# Nanobody design review: the RelE interface

The starting design is a 120-residue nanobody (VHH) modelled against RelE, the toxin of a bacterial addiction module. All structures here are computed, so every effect on binding is a prediction rather than a measurement.

Target sequence: MAKALTVDPAVLRRLRESPKPEKIECLLALCELIEGFGRPHIHSGLGIRKLGNRLFECRAGLALRFVFLDRPDDLFVSFLGNHDEIKALLRSRKYR

Starting nanobody: QVQLVETGGGLVQAGGSLRLSCAASGNTFNLLFMGWFRQAPGKQRELVAAILGDGEQLYADSVKGRFTISRDNTKGSVYLQMNSLKPEDTAVYYCAALQTRGGYQLETYWGRGTQVTVSS

In silico complex, binder last:
Amino acid sequence: MAKALTVDPAVLRRLRESPKPEKIECLLALCELIEGFGRPHIHSGLGIRKLGNRLFECRAGLALRFVFLDRPDDLFVSFLGNHDEIKALLRSRKYR
Amino acid sequence: QVQLVETGGGLVQAGGSLRLSCAASGNTFNLLFMGWFRQAPGKQRELVAAILGDGEQLYADSVKGRFTISRDNTKGSVYLQMNSLKPEDTAVYYCAALQTRGGYQLETYWGRGTQVTVSS
Repeated sequence: MAKALTVDPAVLRRLRESPKPEKIECLLALCELIEGFGRPHIHSGLGIRKLGNRLFECRAGLALRFVFLDRPDDLFVSFLGNHDEIKALLRSRKYR
Repeated sequence: QVQLVETGGGLVQAGGSLRLSCAASGNTFNLLFMGWFRQAPGKQRELVAAILGDGEQLYADSVKGRFTISRDNTKGSVYLQMNSLKPEDTAVYYCAALQTRGGYQLETYWGRGTQVTVSS
């Protein structure tokens, strides 16, 4: 009974613009997230961390992370970025 | 709905070759990637090779130069040519596809897997 995974088109654009090694890690992370968020033992492989109310991140390799919202009907992947970009995102009014 | 069926696995001596095939049935519209993962006993699943929707090919470092991924667009099939096989390549190989529905919902599909065993 895993939730549907949905994605902001900007996330897909950022993934497409990433270098090949980072694309590999992003694709792996997305596949694992779709399978794993409802199955706790797979959670630990993704490095899921809570960032706020219903707001989480997971790792996509060493450089990038996905940010996602746990909404009633889906998991919504809203952002893909590095550490500094996520810090800036979390300071914005959208996530305050 | 998409079904993926792998063929071509087996037992081969080190230095040998195998060719894996993945047949897809159903609609593969809006494909983000199609490719191959593998999992050896006691290890995490890893990406081996993938073809993205735009045709870009990705390979894990451990297989670069030895494995070649290709796609037959008329059949929707994906192939993995595995040359210079090593015992370390022993694993169950899974075909996988990731696509979008409606431009935003992600769907994954997995095959049942095919065993590849490389003897020394």

Numbering is sequential along each chain, with no antibody scheme. The binder's CDR3 runs beside a target strand, where its Tyr104 and Leu106 form backbone hydrogen bonds with target Val7 and Leu5, respectively. Binder Phe33, Phe37, Leu47, Leu98 and Thr108 cover a largely nonpolar helical face running from target Ile24 to Ile34. Salt bridges flank this patch, joining binder Glu56 to target Lys23 and binder Arg45 to target Glu35.

## The strand edge and the helical face

Step 1 changes leucine 32 to glutamine in CDR1, tyrosine 59 to phenylalanine in CDR2 and tyrosine 104 to phenylalanine in CDR3. Predicted affinity holds about level, and the starting design remains the running best. Positions 32 and 59 have little contact before or after. Phe104 keeps both the contact with target Thr6 and the backbone bond to Val7, suggesting that the tyrosine hydroxyl matters little here.

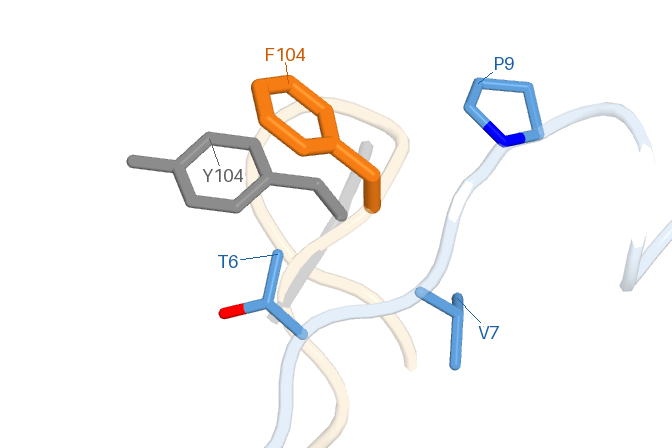
Tyrosine 104 to phenylalanine, with the old side chain gray, the new one orange, and target Thr6, Val7 and Pro9 blue. In every panel, a dashed line is a polar contact in that particular model; the description keeps to bonds found in a majority of the models.

Step 2 changes leucine 98 to serine and leucine 106 to glutamate, both in CDR3, and predicted affinity falls sharply. Both leucines rest against target Leu30, with Leu106 also reaching Leu5 and Val7. The variant cannot be placed reliably, so its contacts are unknown. A charge in this nonpolar patch is probably costly, though the serine may share the blame.

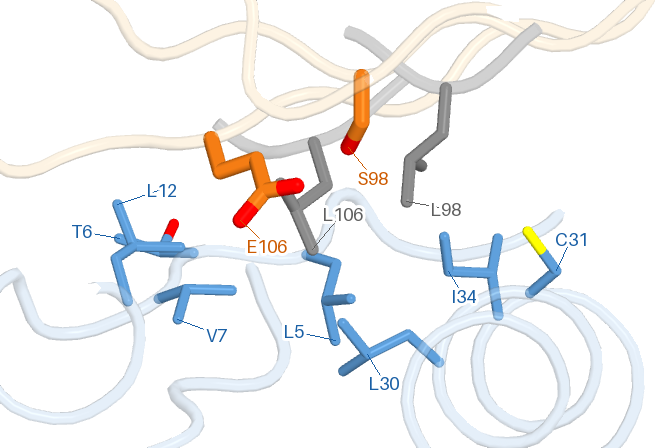
Leucine 98 to serine and leucine 106 to glutamate, near target Leu5, Val7, Leu30 and Ile34.

In step 3, leucine 58 to isoleucine in CDR2 brings a fall in predicted affinity. Leu58 touches target Lys20 and Ile24, whereas isoleucine keeps only Ile24. Nearby contacts rearrange, and binder Glu56 loses its salt bridge to target Lys23. The isomer's shape seems to shift how the binder sits on the helix.

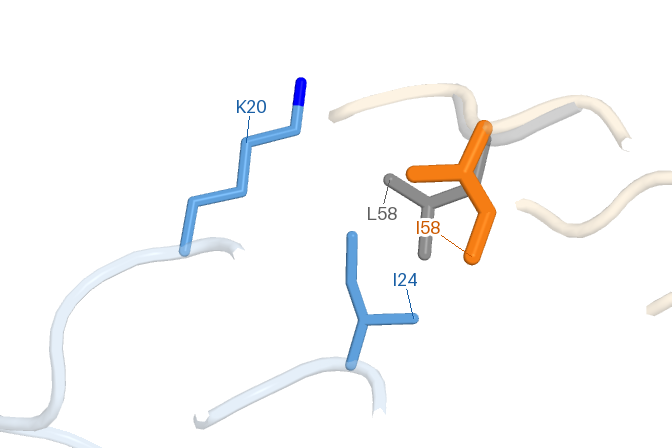
Leucine 58 to isoleucine beside target Lys20 and Ile24, with the old binder laid onto the new pose.

Step 4 takes leucine 106 to threonine, and predicted affinity falls. Threonine preserves the backbone pairing with target Leu5 and adds a hydrogen bond to that backbone, but gives up packing against Leu5 and Leu30. The new polar bond apparently cannot repay the lost hydrophobic contact.

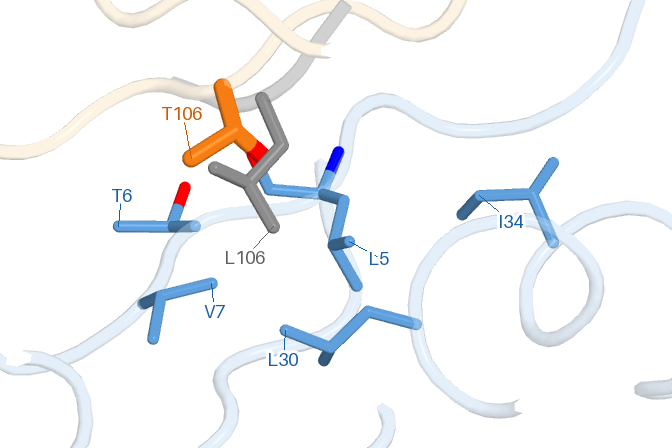
Leucine 106 to threonine, among target Leu5, Val7, Leu30 and Ile34.

Step 5 pairs phenylalanine 33 to tryptophan in CDR1 with leucine 52 to tyrosine in CDR2. Predicted affinity falls. Trp33 still meets target Leu27 and Cys31, and Tyr52 firms up a faint contact with Leu27, while binder Gln105 leaves target Thr6. These contacts do not explain the fall or assign it to either substitution.

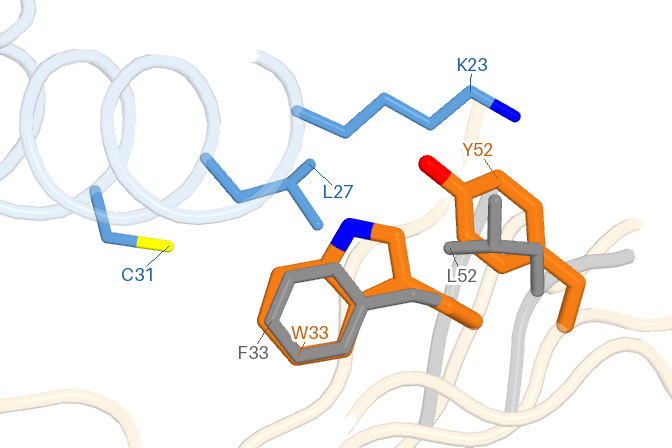
Phenylalanine 33 to tryptophan and leucine 52 to tyrosine, facing target Lys23, Leu27 and Cys31.

With phenylalanine 33 to leucine and tyrosine 104 to histidine in step 6, predicted affinity falls. Leu33 retains target Leu27 but no longer reaches Cys31. His104 keeps the backbone bond to target Val7 but loses Thr6. Each smaller side chain covers less of the target, so either could be responsible.

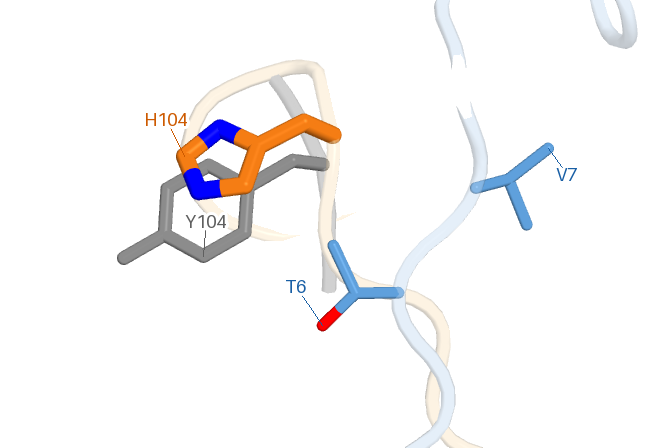
Tyrosine 104 to histidine, alongside target Thr6 and Val7.

Step 7 changes threonine 108 to serine in CDR3. Predicted affinity rises, and this becomes the running best. Serine keeps the contact with target Ile34 and gives up Cys31, which the binder's framework Trp110 now touches. Binder Leu58 also gains target Lys23. Removing a methyl group may let the binder settle more closely against the helix.

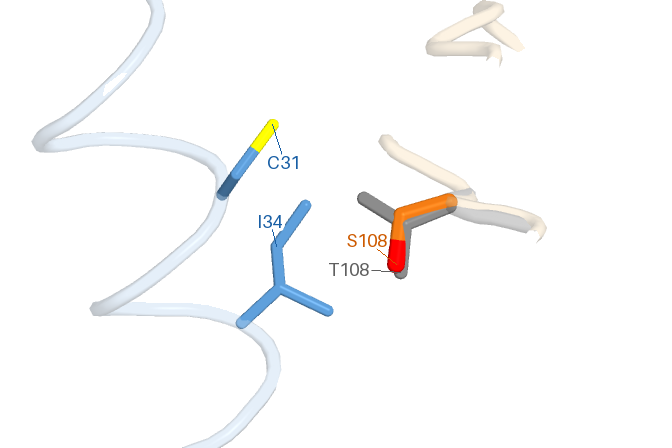
Threonine 108 to serine, next to target Cys31 and Ile34.

Step 8 changes glutamine 105 to valine and leucine 106 to valine in CDR3, and predicted affinity falls. Position 105 still touches target Thr6. Val106 holds on to the target strand but exchanges Leu30 for Ile34. Its shorter reach may fill the space between strand and helix less well, although the two substitutions are not separated.

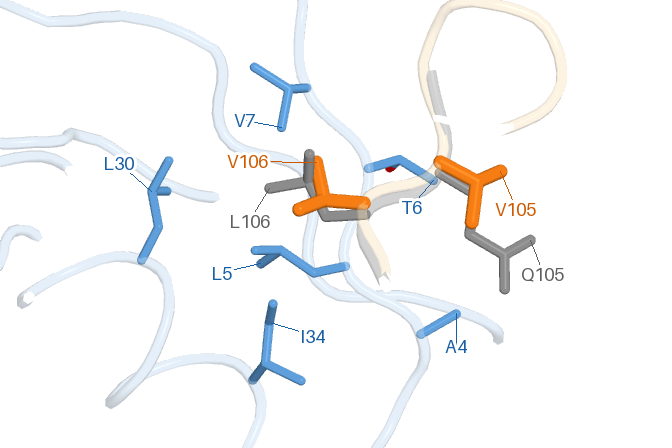
Glutamine 105 to valine and leucine 106 to valine, with target Leu5, Thr6, Val7, Leu30 and Ile34.

## The CDR1 and CDR2 flank and its CDR3 neighbours

Step 9 combines leucine 32 to phenylalanine, leucine 52 to phenylalanine and, in CDR3, arginine 101 to leucine. Predicted affinity rises, and all three join Ser108 in the running best. Where Leu32 meets only target Leu12, Phe32 also reaches Leu15, Arg16 and Leu27. Phe52 turns a glancing approach into contact with target Leu15, Arg16, Lys23 and Leu27. Elsewhere, binder Glu56 gains a salt bridge to target Arg16, and binder Tyr104 trades target Thr6 for Pro9. Position 101 has no lasting contact in either form, so the rings are the likelier cause, covering leucines and the long aliphatic stems of arginine and lysine.

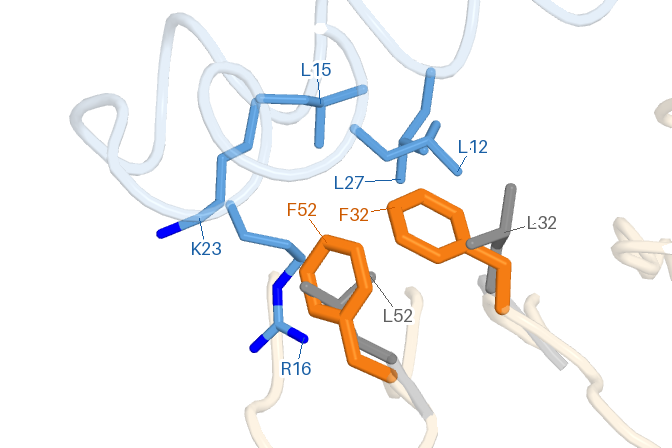
Leucine 32 to phenylalanine and leucine 52 to phenylalanine, with target Leu12, Leu15, Arg16, Lys23 and Leu27.

Step 10, leucine 58 to valine, leaves predicted affinity essentially unchanged, and Leu58 stays. Valine touches the same target residues, Lys20, Lys23 and Ile24. Since valine and isoleucine both branch at the beta carbon, branching alone cannot explain the result of step 3.

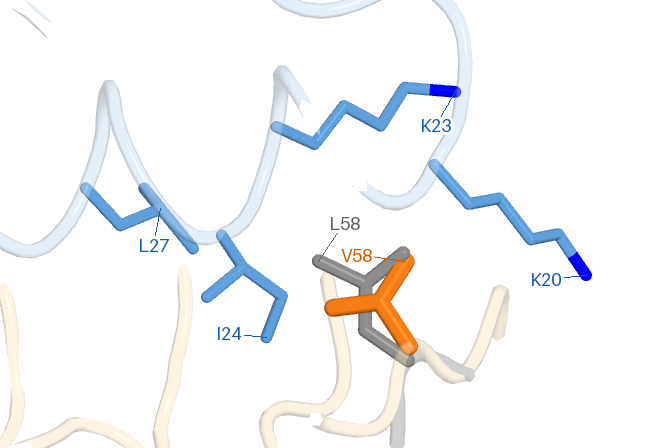
Leucine 58 to valine, against target Lys20, Lys23 and Ile24.

Step 11 changes phenylalanine 32 to serine and tyrosine 104 to glycine, and predicted affinity falls steeply. Ser32 loses the whole target patch of Leu12, Leu15, Arg16 and Leu27. Gly104 keeps its backbone bond but has no side chain to lay over target Val7, Pro9 and Leu12. Backbone pairing seems unable to make up for the loss of both rings, and glycine may also loosen the loop.

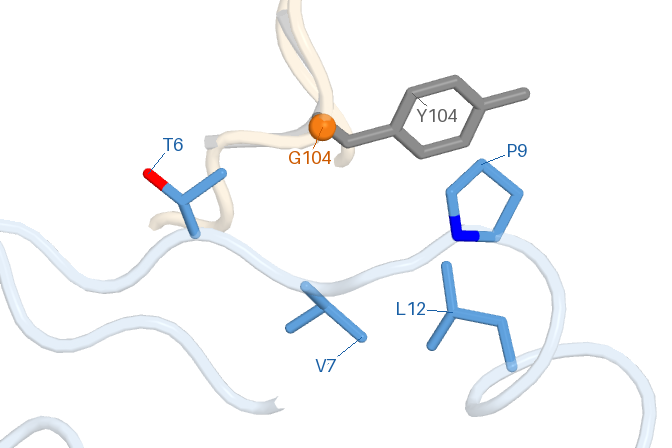
Tyrosine 104 to glycine, beside target Val7, Pro9 and Leu12.

In step 12, leucine 98 to arginine and tyrosine 104 to proline produce a large fall in predicted affinity. The variant has no dependable placement, so any explanation rests on chemistry. Proline lacks both the aromatic ring and the backbone NH, which could disrupt pairing with target Val7. Arginine brings bulk and charge to a site bordering target Leu30 and Ile34.

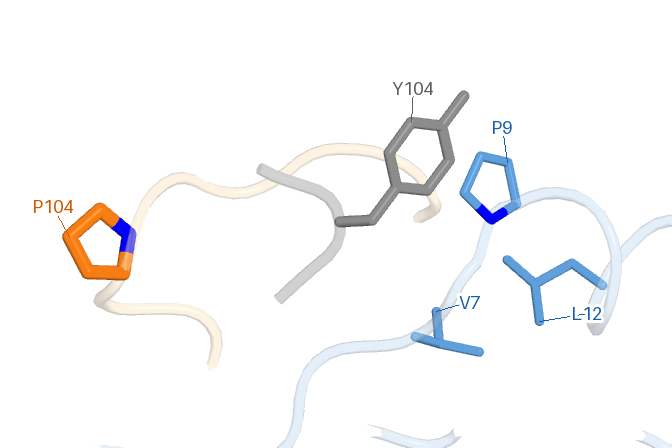
Tyrosine 104 to proline near target Val7, Pro9 and Leu12, with the variant laid onto the earlier design's pose.

Step 13 takes leucine 58 to aspartate. Predicted affinity falls sharply. Aspartate forms salt bridges with target Lys20 and Lys23 but loses Ile24, while binder Leu47 and Phe52 part from target Leu27 and Leu15, respectively. Nearby lysines do not necessarily call for an acid: the ion pairs probably fail to cover the cost of desolvating a carboxylate and losing nonpolar contact.

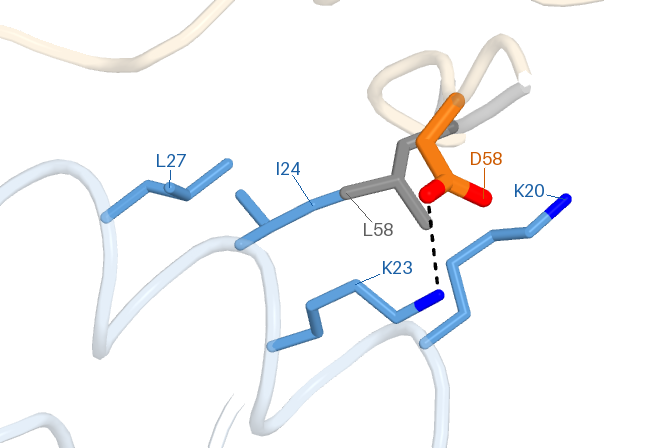
Leucine 58 to aspartate, facing target Lys20, Lys23 and Ile24.

Step 14 changes phenylalanine 52 to leucine, and predicted affinity falls. Leucine only grazes target Lys23 and Leu27 and misses Leu15 and Arg16. The salt bridge from binder Glu56 to target Arg16 also disappears. This reversal isolates one part of step 9 and shows that Phe52 contributes in its own right, probably through its broader reach.

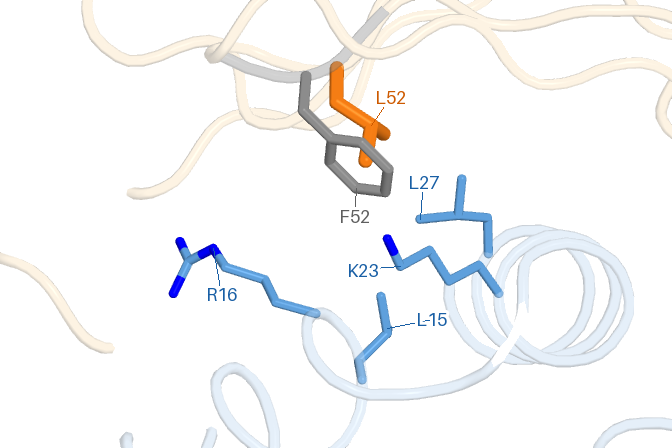
Phenylalanine 52 to leucine, among target Leu15, Arg16, Lys23 and Leu27.

## CDR3 and the surrounding rim

Step 15 joins leucine 58 to aspartate with leucine 106 to valine, and predicted affinity falls. Asp58 pairs with target Lys23 but loses Lys20 and Ile24, and binder Phe32, Leu47 and Phe52 each shed a nonpolar contact. Val106 keeps its strand contacts and adds target Ile34. The fall is milder than with Asp58 alone, for reasons the contacts do not settle.

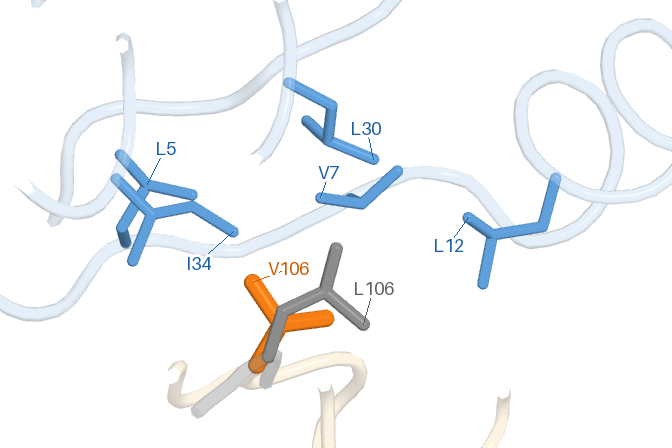
Leucine 106 to valine, with target Leu5, Val7, Leu30 and Ile34.

Step 16 changes tyrosine 59 to leucine and glutamine 105 to leucine. Predicted affinity falls. Position 59 only brushes target Ile24 either way, while Leu105 replaces a steady contact with target Thr6 by faint ones along Ala4, Leu5 and Thr6. Binder Glu56 also leaves target Lys20. These small shifts do not identify a clear cause.

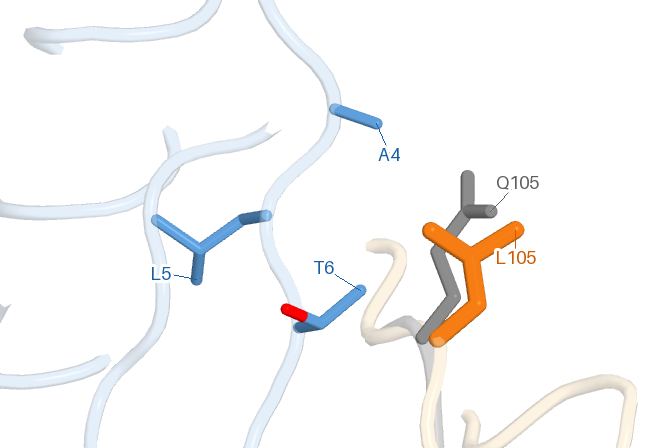
Glutamine 105 to leucine, alongside target Ala4, Leu5 and Thr6.

With phenylalanine 33 to histidine and tyrosine 104 to serine in step 17, predicted affinity falls heavily. In the running best, Phe33 covers target Leu27 and Cys31, and Tyr104 covers target Val7, Pro9 and Leu12. No trustworthy arrangement emerges for the variant. Smaller, more polar side chains plausibly undermine the helix and strand contacts at once.

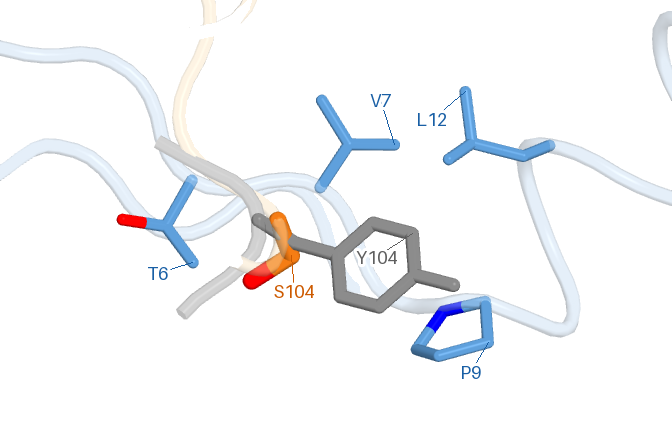
Tyrosine 104 to serine, near target Val7, Pro9 and Leu12.

Step 18 changes leucine 98 to valine and threonine 100 to isoleucine in CDR3. Predicted affinity rises, and both are carried forward. Leu98 by now only skims target Leu30 and Ile34, whereas Val98 sits against Ile34. Ile100 makes firm contact with target Leu12, which threonine hardly reaches. A closer nonpolar fit is the likely reason, with neither substitution tested alone.

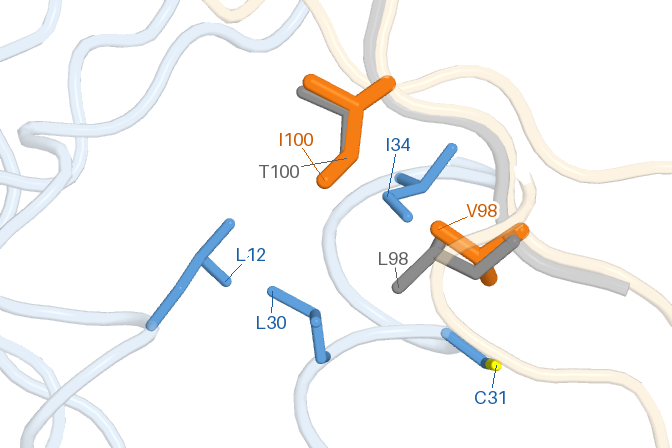
Leucine 98 to valine and threonine 100 to isoleucine, with target Leu12, Leu30 and Ile34.

## The whole interface

The design from step 18 is the best overall, with predicted affinity far above the start. It carries Phe32, Phe52, Val98, Ile100, Leu101 and Ser108.

Final nanobody: QVQLVETGGGLVQAGGSLRLSCAASGNTFNLFFMGWFRQAPGKQRELVAAIFGDGEQLYADSVKGRFTISRDNTKGSVYLQMNSLKPEDTAVYYCAAVQILGGYQLESYWGRGTQVTVSS

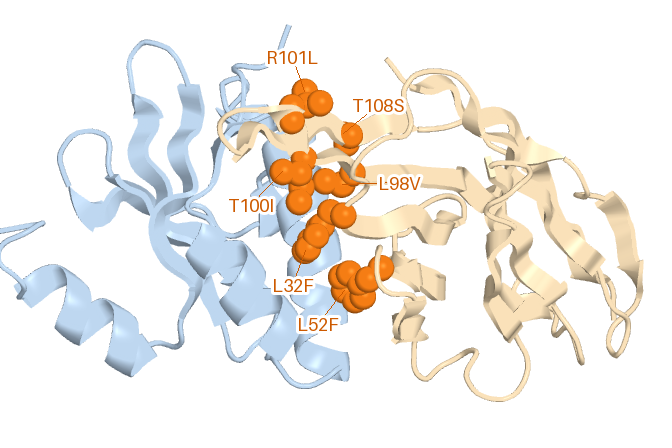
The final complex, with the target pale blue, the binder pale orange and the side chains that differ from the start as orange spheres.

Against this target, the predictions favor backbone pairing along the strand combined with broad nonpolar coverage of the helices. In CDR3, that means an aromatic ring at 104 and leucine at 106, hydrogen bonded to target Val7 and Leu5. They also favor a small serine at 108, and valine at 98 together with isoleucine at 100.

In CDR1 and CDR2, the favored pattern is phenylalanine at 32, 33 and 52, covering target Leu12, Leu15, Leu27 and Cys31, with the most direct evidence for Phe52. Position 58 suits leucine or valine. Charged binder residues sit at the rim, with Asp54 and Glu56 near target Arg16 and Lys23, and Arg45 near target Glu32 and Glu35.

The predictions argue against aspartate or isoleucine at 58 and threonine at 106. On the less direct evidence of combined substitutions, they also disfavor charge at 98 or 106, replacing Phe33, and small residues or proline at 104. Above all, they discourage giving up nonpolar contact to gain a hydrogen bond or salt bridge.